# Nanobody substitutions against an IS110-like transposase

The target is the transposase IS110-like N-terminal domain-containing protein from Eubacteriales.

Target sequence, possibly a single domain: MQKRESYLYVGMDLHKKTHTAVLVNCWNEKLETLVIENKPAEFEKLVKRVNRKAPSIGLTPVYGLENAYGHGRSLAVYLLEKGCVVKDVNPVLAYNRRRSAPTMKKNYEYDAYCVAMVLINQLHTLPDAKPADNYWTLS

Starting nanobody, numbered sequentially along the chain: QVQLQESGGGLVEAGGSLRLSCLGSGLTSIFNYVGWFRQAPGKEREFVASIHWKEGVTNYADSVKGRFTISRDNAKNTVYLQMSSLKPEDTAVYYCAGFGADIDDVWGQGTQVTVSS

Predicted complex (target, then binder):
Amino acid sequence: MQKRESYLYVGMDLHKKTHTAVLVNCWNEKLETLVIENKPAEFEKLVKRVNRKAPSIGLTPVYGLENAYGHGRSLAVYLLEKGCVVKDVNPVLAYNRRRSAPTMKKNYEYDAYCVAMVLINQLHTLPDAKPADNYWTLS
Amino acid sequence: QVQLQESGGGLVEAGGSLRLSCLGSGLTSIFNYVGWFRQAPGKEREFVASIHWKEGVTNYADSVKGRFTISRDNAKNTVYLQMSSLKPEDTAVYYCAGFGADIDDVWGQGTQVTVSS
Repeated sequence: MQKRESYLYVGMDLHKKTHTAVLVNCWNEKLETLVIENKPAEFEKLVKRVNRKAPSIGLTPVYGLENAYGHGRSLAVYLLEKGCVVKDVNPVLAYNRRRSAPTMKKNYEYDAYCVAMVLINQLHTLPDAKPADNYWTLS
Repeated sequence: QVQLQESGGGLVEAGGSLRLSCLGSGLTSIFNYVGWFRQAPGKEREFVASIHWKEGVTNYADSVKGRFTISRDNAKNTVYLQMSSLKPEDTAVYYCAGFGADIDDVWGQGTQVTVSS
């Protein structure tokens, strides 16, 4: 098991039309924010950017997805097919994190950041995301 | 304007040691990480080591673990790469690079390291 300091934490806020990613290290330093459309070509853009950033600073990426079985299902399947490490972030954990922060204004970047915070603090106890059976049925 | 300048490269025999320096000038506080990379002739540039500027935590490529040590001296605005047990496979141009939030990566000019057998 790698040390917490060796991971690049990718927190994902997942919605019907778009997804927001916040890339954070274990000291809560935001390294980058990306917004992608919920489309396969955009998933490739995300993975390419993360795979460029993480090795450049010697980190290993790990993804946290709040809605991996809802709006984020296709992204979760894509990430797993590319060999990415994907954690399922319980919506209650992300909600409780958002409520405990002093911020007065909600937005997608902050929501993604909160998912990353859960990922950082609970990496070893969060379950791996699992793809749906119909996504494993190759045509 | 932030700049990085490598120094300390040269010719060394296999099994020998060399220390590279990466001197920063300008507003280097914008970096979260500083790293060393290398590029051998005909090969792609590869990651060697990185250090978190504030916390001092280091990361290494597997090929150099146990032989190379990255360190920093914040007072001198300098990052070092101590290379030991050098092999001919370590021959490359070594680059220093700085990485921060919402900024373009900053790269030095490179310094040649040649390890003879």

All structures and outcomes here are computed rather than measured, with each effect judged by comparing predicted interfaces.

1. Q: What does E55M/A101E do to the starting nanobody? A: It ranks worse. Originally, binder Glu55 in CDR2 rests against target Trp27, and Ala101 in CDR3 grazes target Lys30 and Leu31. The variant has no reliably predicted binding position, so neither substitution can be singled out, and the start remains the running best.

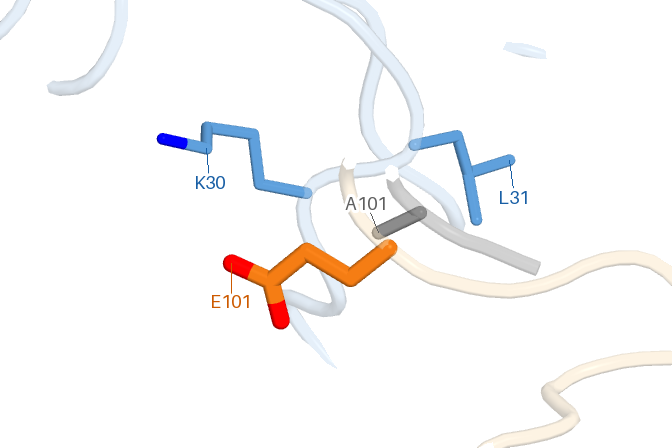
A101E beside target Lys30 and Leu31, with the old side chain gray, the new one orange and target residues blue. Here and below, any dashes link polar atoms that lie close in one sampled model; a bond that most other predictions lack is treated as absent in the text.

2. Q: How does Y33F/S50V fare? A: It comes out behind in the prediction. Binder Tyr33 in CDR1 hydrogen-bonds to target Asn25, and binder Ser50 in CDR2 to the backbone of target Ile57. Each substitution removes a hydroxyl, which may explain why the variant cannot be placed with confidence.

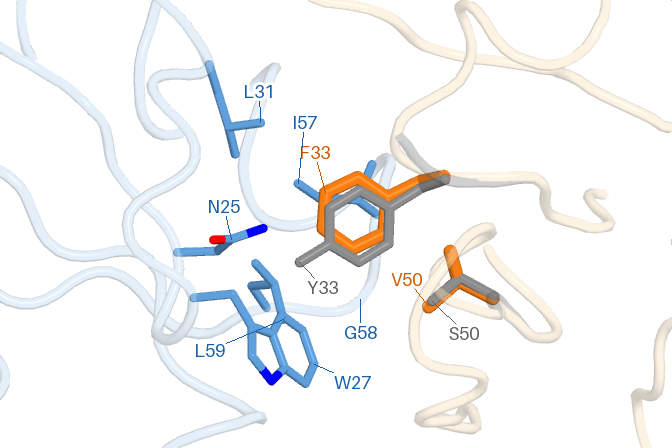
Y33F/S50V laid onto the earlier pose, near target Asn25, Leu31 and Ile57.

3. Q: What about N32R/Y33N, both in CDR1? A: The pair is predicted to destabilize the complex. Binder Asn32 and Tyr33 both lie against target Leu31, and the tyrosine also reaches Asn25 and Ile57. Losing that ring is a plausible cost, but the new arrangement is uncertain, and the arginine could also be responsible.

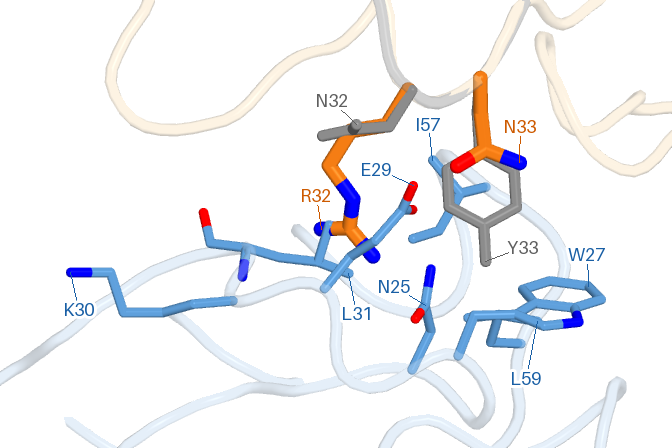
N32R/Y33N overlaid on the earlier pose, with target Asn25, Glu29, Leu31 and Ile57.

4. Q: What happens with H52F in CDR2? A: It is expected to reduce affinity. Binder His52 leans on target Trp27 and hydrogen-bonds to Glu29. Phenylalanine keeps a ring but cannot make that bond, a likely drawback, although the variant yields no dependable structure to inspect.

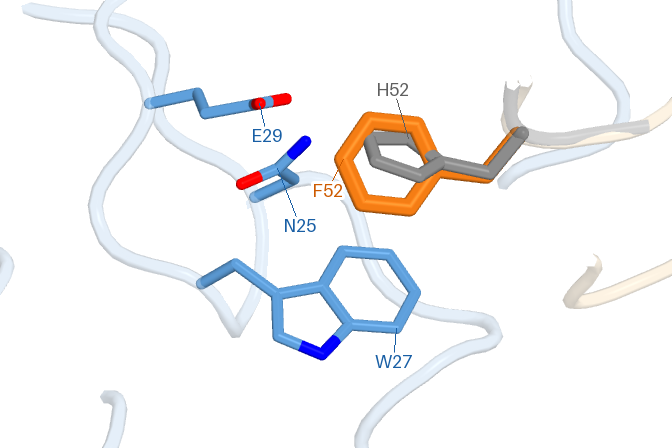
H52F superimposed on the earlier pose, beside target Asn25, Trp27 and Glu29.

5. Q: And A101W in CDR3? A: This design ranks worse. Binder Ala101 only brushes target Lys30 and Leu31, and with tryptophan there the nanobody finds no convincing placement. Perhaps the site lacks room for so large a ring.

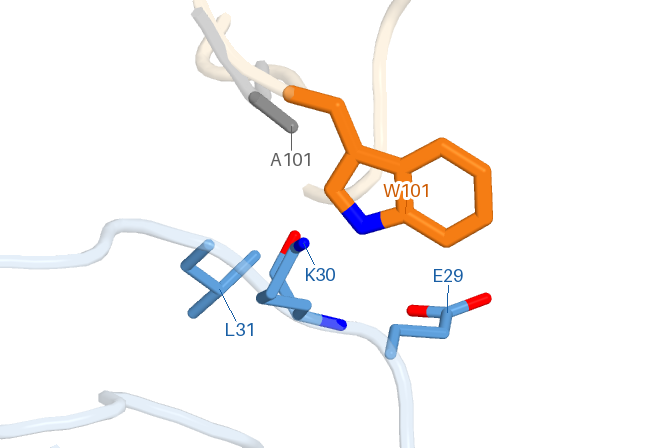
A101W near target Glu29, Lys30 and Leu31.

6. Q: Where does N32F/S50D land? A: It falls behind in the prediction, leaving the start as the running best. Binder Asn32 touches target Leu31, and Ser50 bonds to the backbone of target Ile57, but the contacts of their replacements are unresolved. A carboxylate may be poorly suited beside the nonpolar Ile57, or the phenylalanine may be too bulky.

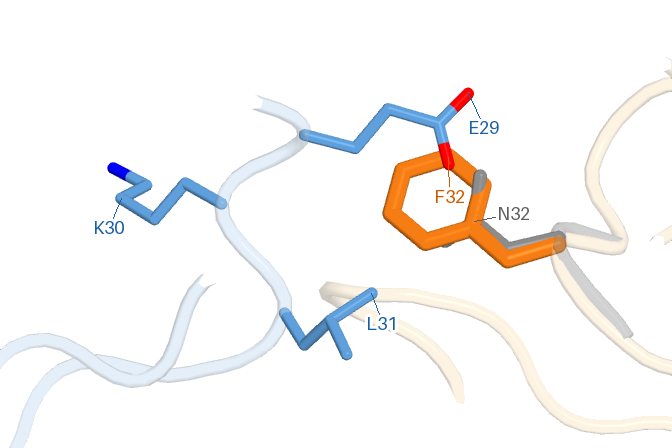
N32F laid onto the earlier pose, near target Glu29, Lys30 and Leu31.

7. Q: What is the effect of V57S in CDR2? A: It comes out ahead in the prediction and becomes the running best. Binder Ser57 touches target Glu5 and Trp27 just as valine does, so the contacts do not explain the gain.

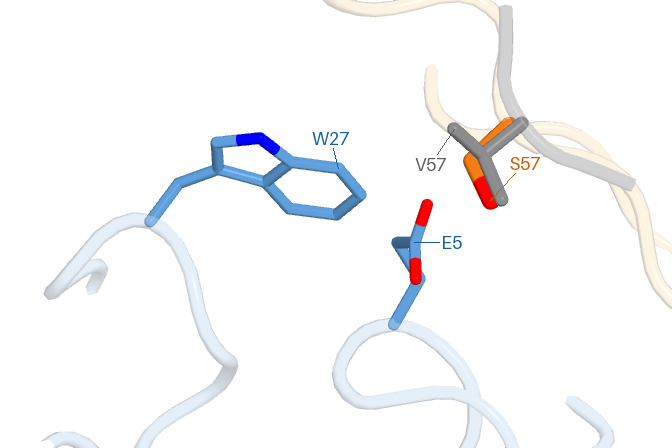
V57S beside target Glu5 and Trp27.

8. Q: What does adding N32I/E55R do? A: It is expected to enhance affinity, and both substitutions are carried forward. In the running best, binder Asn32 hydrogen-bonds to target Glu29 and touches Leu31. Ile32 gives up the bond and packs against both residues, which may suit the leucine and the carbon stem of the glutamate. Binder Arg55 lies against target Trp27, as Glu55 does, while binder Ser57 loses touch with target Glu5. This comparison alone cannot divide the credit.

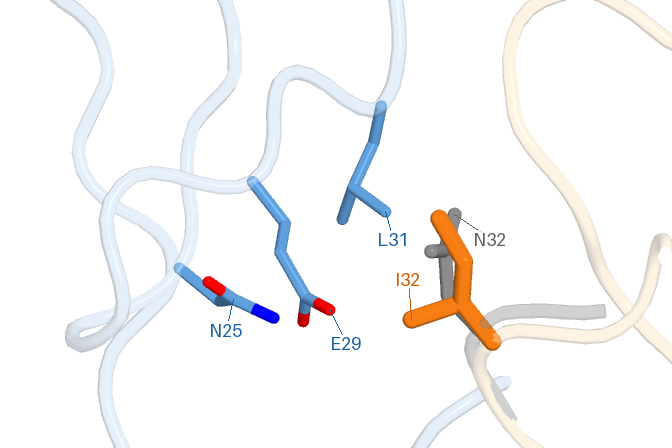
N32I with target Asn25, Glu29 and Leu31.

9. Q: How does H52N/K54S in CDR2 compare? A: It is predicted to stabilize the complex and takes over as the running best. Binder Asn52 preserves the histidine's contact with target Trp27 and its hydrogen bond to Glu29. Binder Ser54 now bonds to Glu29 too, whereas Lys54 has no lasting partner. Small polar side chains seem to fit well together around this carboxylate.

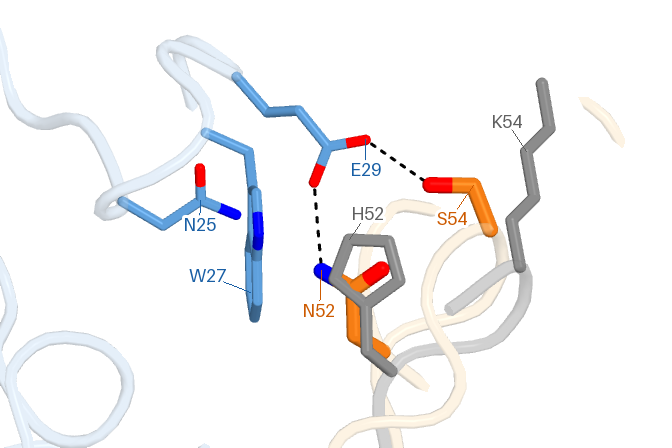
H52N/K54S near target Asn25, Trp27 and Glu29.

10. Q: What follows from F99Y in CDR3? A: The design ranks about level, so Phe99 stays. Either binder ring rests on Ser56 and Ile57 in a target helix, and the added hydroxyl appears to contribute little.

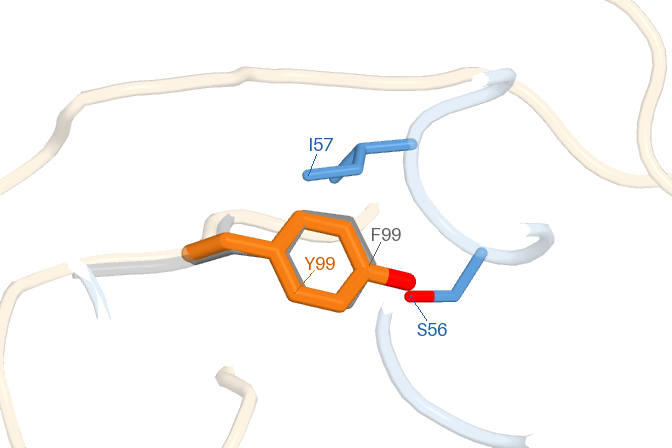
F99Y against target Ser56 and Ile57.

11. Q: What if I32N restores the original CDR1 residue? A: It ranks worse, and Ile32 is kept. Binder Asn32 still touches target Leu31 but lacks the isoleucine's packing on Glu29. Elsewhere, binder Asn59 gains a hydrogen bond to target Ser6 and binder Ala101 settles against Leu31, without making up the difference. This single substitution isolates a preference for isoleucine, probably for its nonpolar surface.

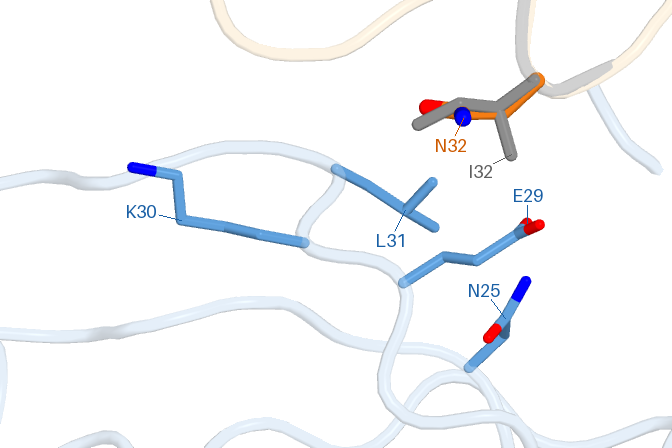
I32N beside target Asn25, Glu29, Lys30 and Leu31.

12. Q: How does N52F turn out? A: It comes out far behind in the prediction and is dropped. Binder Phe52 packs against target Trp27 and Glu29, but the asparagine's hydrogen bond to Glu29 is gone, as is that of binder Ser54. The likely cost is covering a charged group with a nonpolar ring while taking away its polar partners.

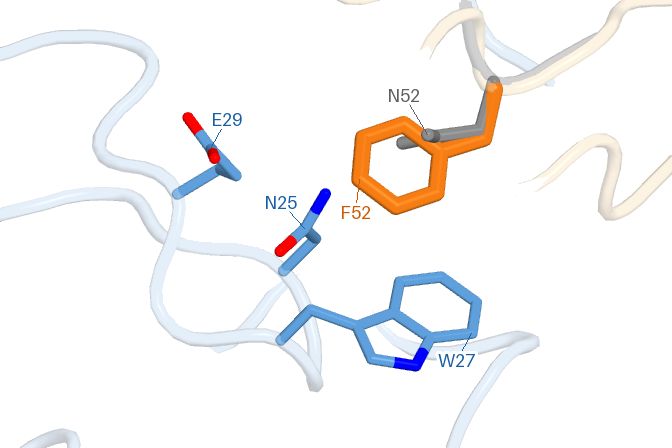
N52F with target Asn25, Trp27 and Glu29.

13. Q: What does D102S do in CDR3? A: Reduced affinity is expected, so Asp102 remains. This binder aspartate forms a salt bridge with target Lys30, shares a backbone hydrogen bond with Leu31, rests on Glu32 and bonds to the backbone of Thr33. Serine holds none of these steadily, although binder Asn59 gains a bond to target Ser6. Because even the backbone pairing disappears, the carboxylate probably anchors the loop along the target strand.

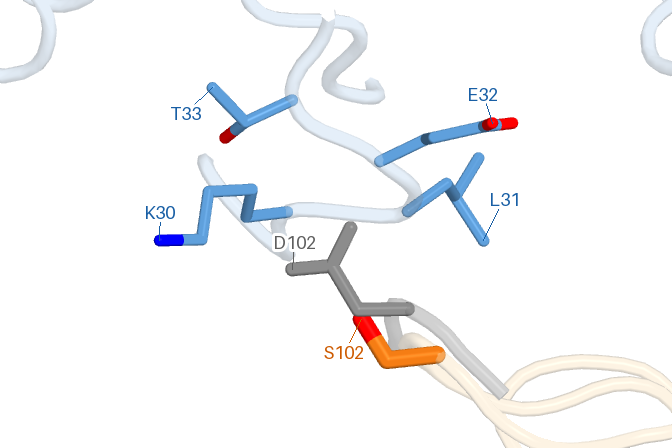
D102S alongside target Lys30, Leu31, Glu32 and Thr33.

14. Q: What comes of N52H/S57V, a return to the starting residues at both positions? A: The pair is predicted to destabilize the complex and is not kept. Binder His52 retains the contact with target Trp27 and the bond to Glu29, and Val57 touches target Glu5 as well as Trp27. However, binder Ser54 loses its bond to Glu29. The same loss with Phe52 suggests that a ring at 52 disturbs this neighbor, though design 7 indicates that valine may share the blame.

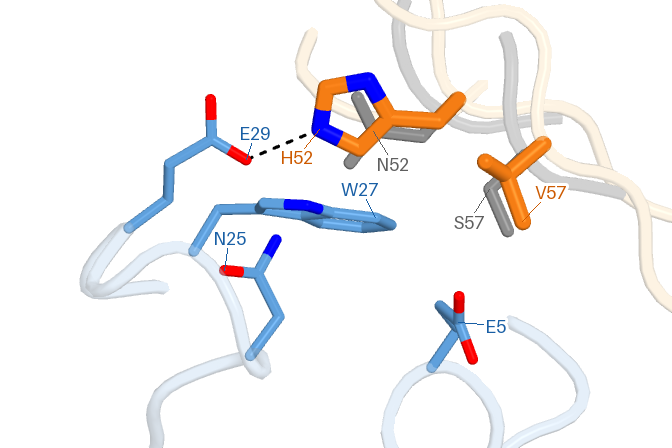
N52H/S57V near target Glu5, Asn25, Trp27 and Glu29.

15. Q: How does S54W/N59G fare in CDR2? A: It ranks far worse, and the running best stands. Binder Trp54 merely grazes target Glu29, where serine makes a hydrogen bond, and binder Gly59 loses the asparagine's contact with target Gly58. Binder Asn52 also slips off target Trp27, and a new salt bridge from binder Arg55 to Glu29 does not compensate. Either substitution, or both, could drive the decline.

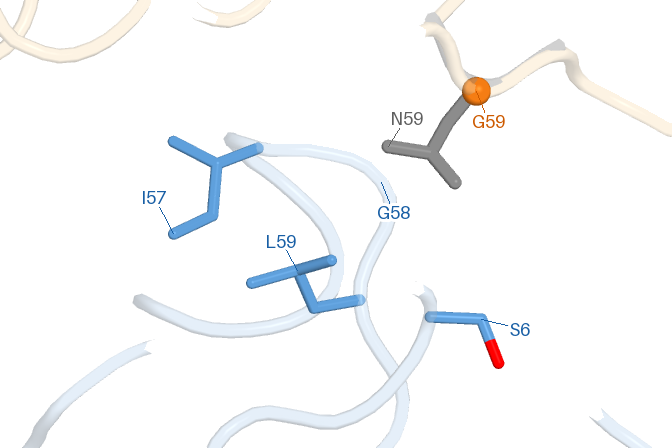
N59G beside target Ser6, Ile57, Gly58 and Leu59.

The best overall is design 9, which carries N32I/H52N/K54S/E55R/V57S. It ranks far better than the start, and its interface is predicted with confidence.

Final sequence: QVQLQESGGGLVEAGGSLRLSCLGSGLTSIFIYVGWFRQAPGKEREFVASINWSRGSTNYADSVKGRFTISRDNAKNTVYLQMSSLKPEDTAVYYCAGFGADIDDVWGQGTQVTVSS

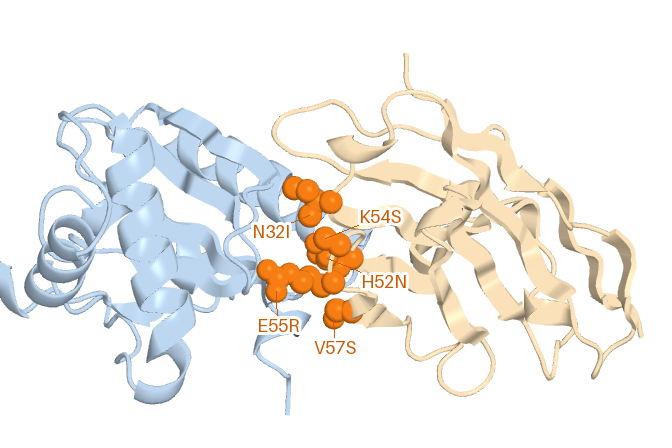
The whole final complex, with the target pale blue, the binder pale orange and side chains that differ from the start as orange spheres.

What does this target want from a binder? Around target Trp27 and Glu29, the predictions favor small polar side chains in CDR2: Asn52 and Ser54 to hydrogen-bond with the glutamate, and Ser57 beside the tryptophan. Binder Arg55 also rests on that tryptophan, though its own contribution is untested. Along target Glu29 to Thr33, they favor nonpolar Ile32 and acidic Asp102 on the binder.

Target Ser56 and Ile57 are covered in the model by aromatic binder residues: Tyr33, framework Phe37 and Phe47, and Phe99, where tyrosine serves about equally. Binder Tyr33 and Ser50 supply hydrogen bonds, Asn59 touches target Gly58, and Asp105 pairs with target Lys53.

The predictions most clearly disfavor phenylalanine at binder position 52, and also count against tryptophan at 101 and serine at 102. Replacing Tyr33, Ser50 or Asn59, or putting tryptophan at 54, looks unfavorable too, although that evidence comes only from paired substitutions.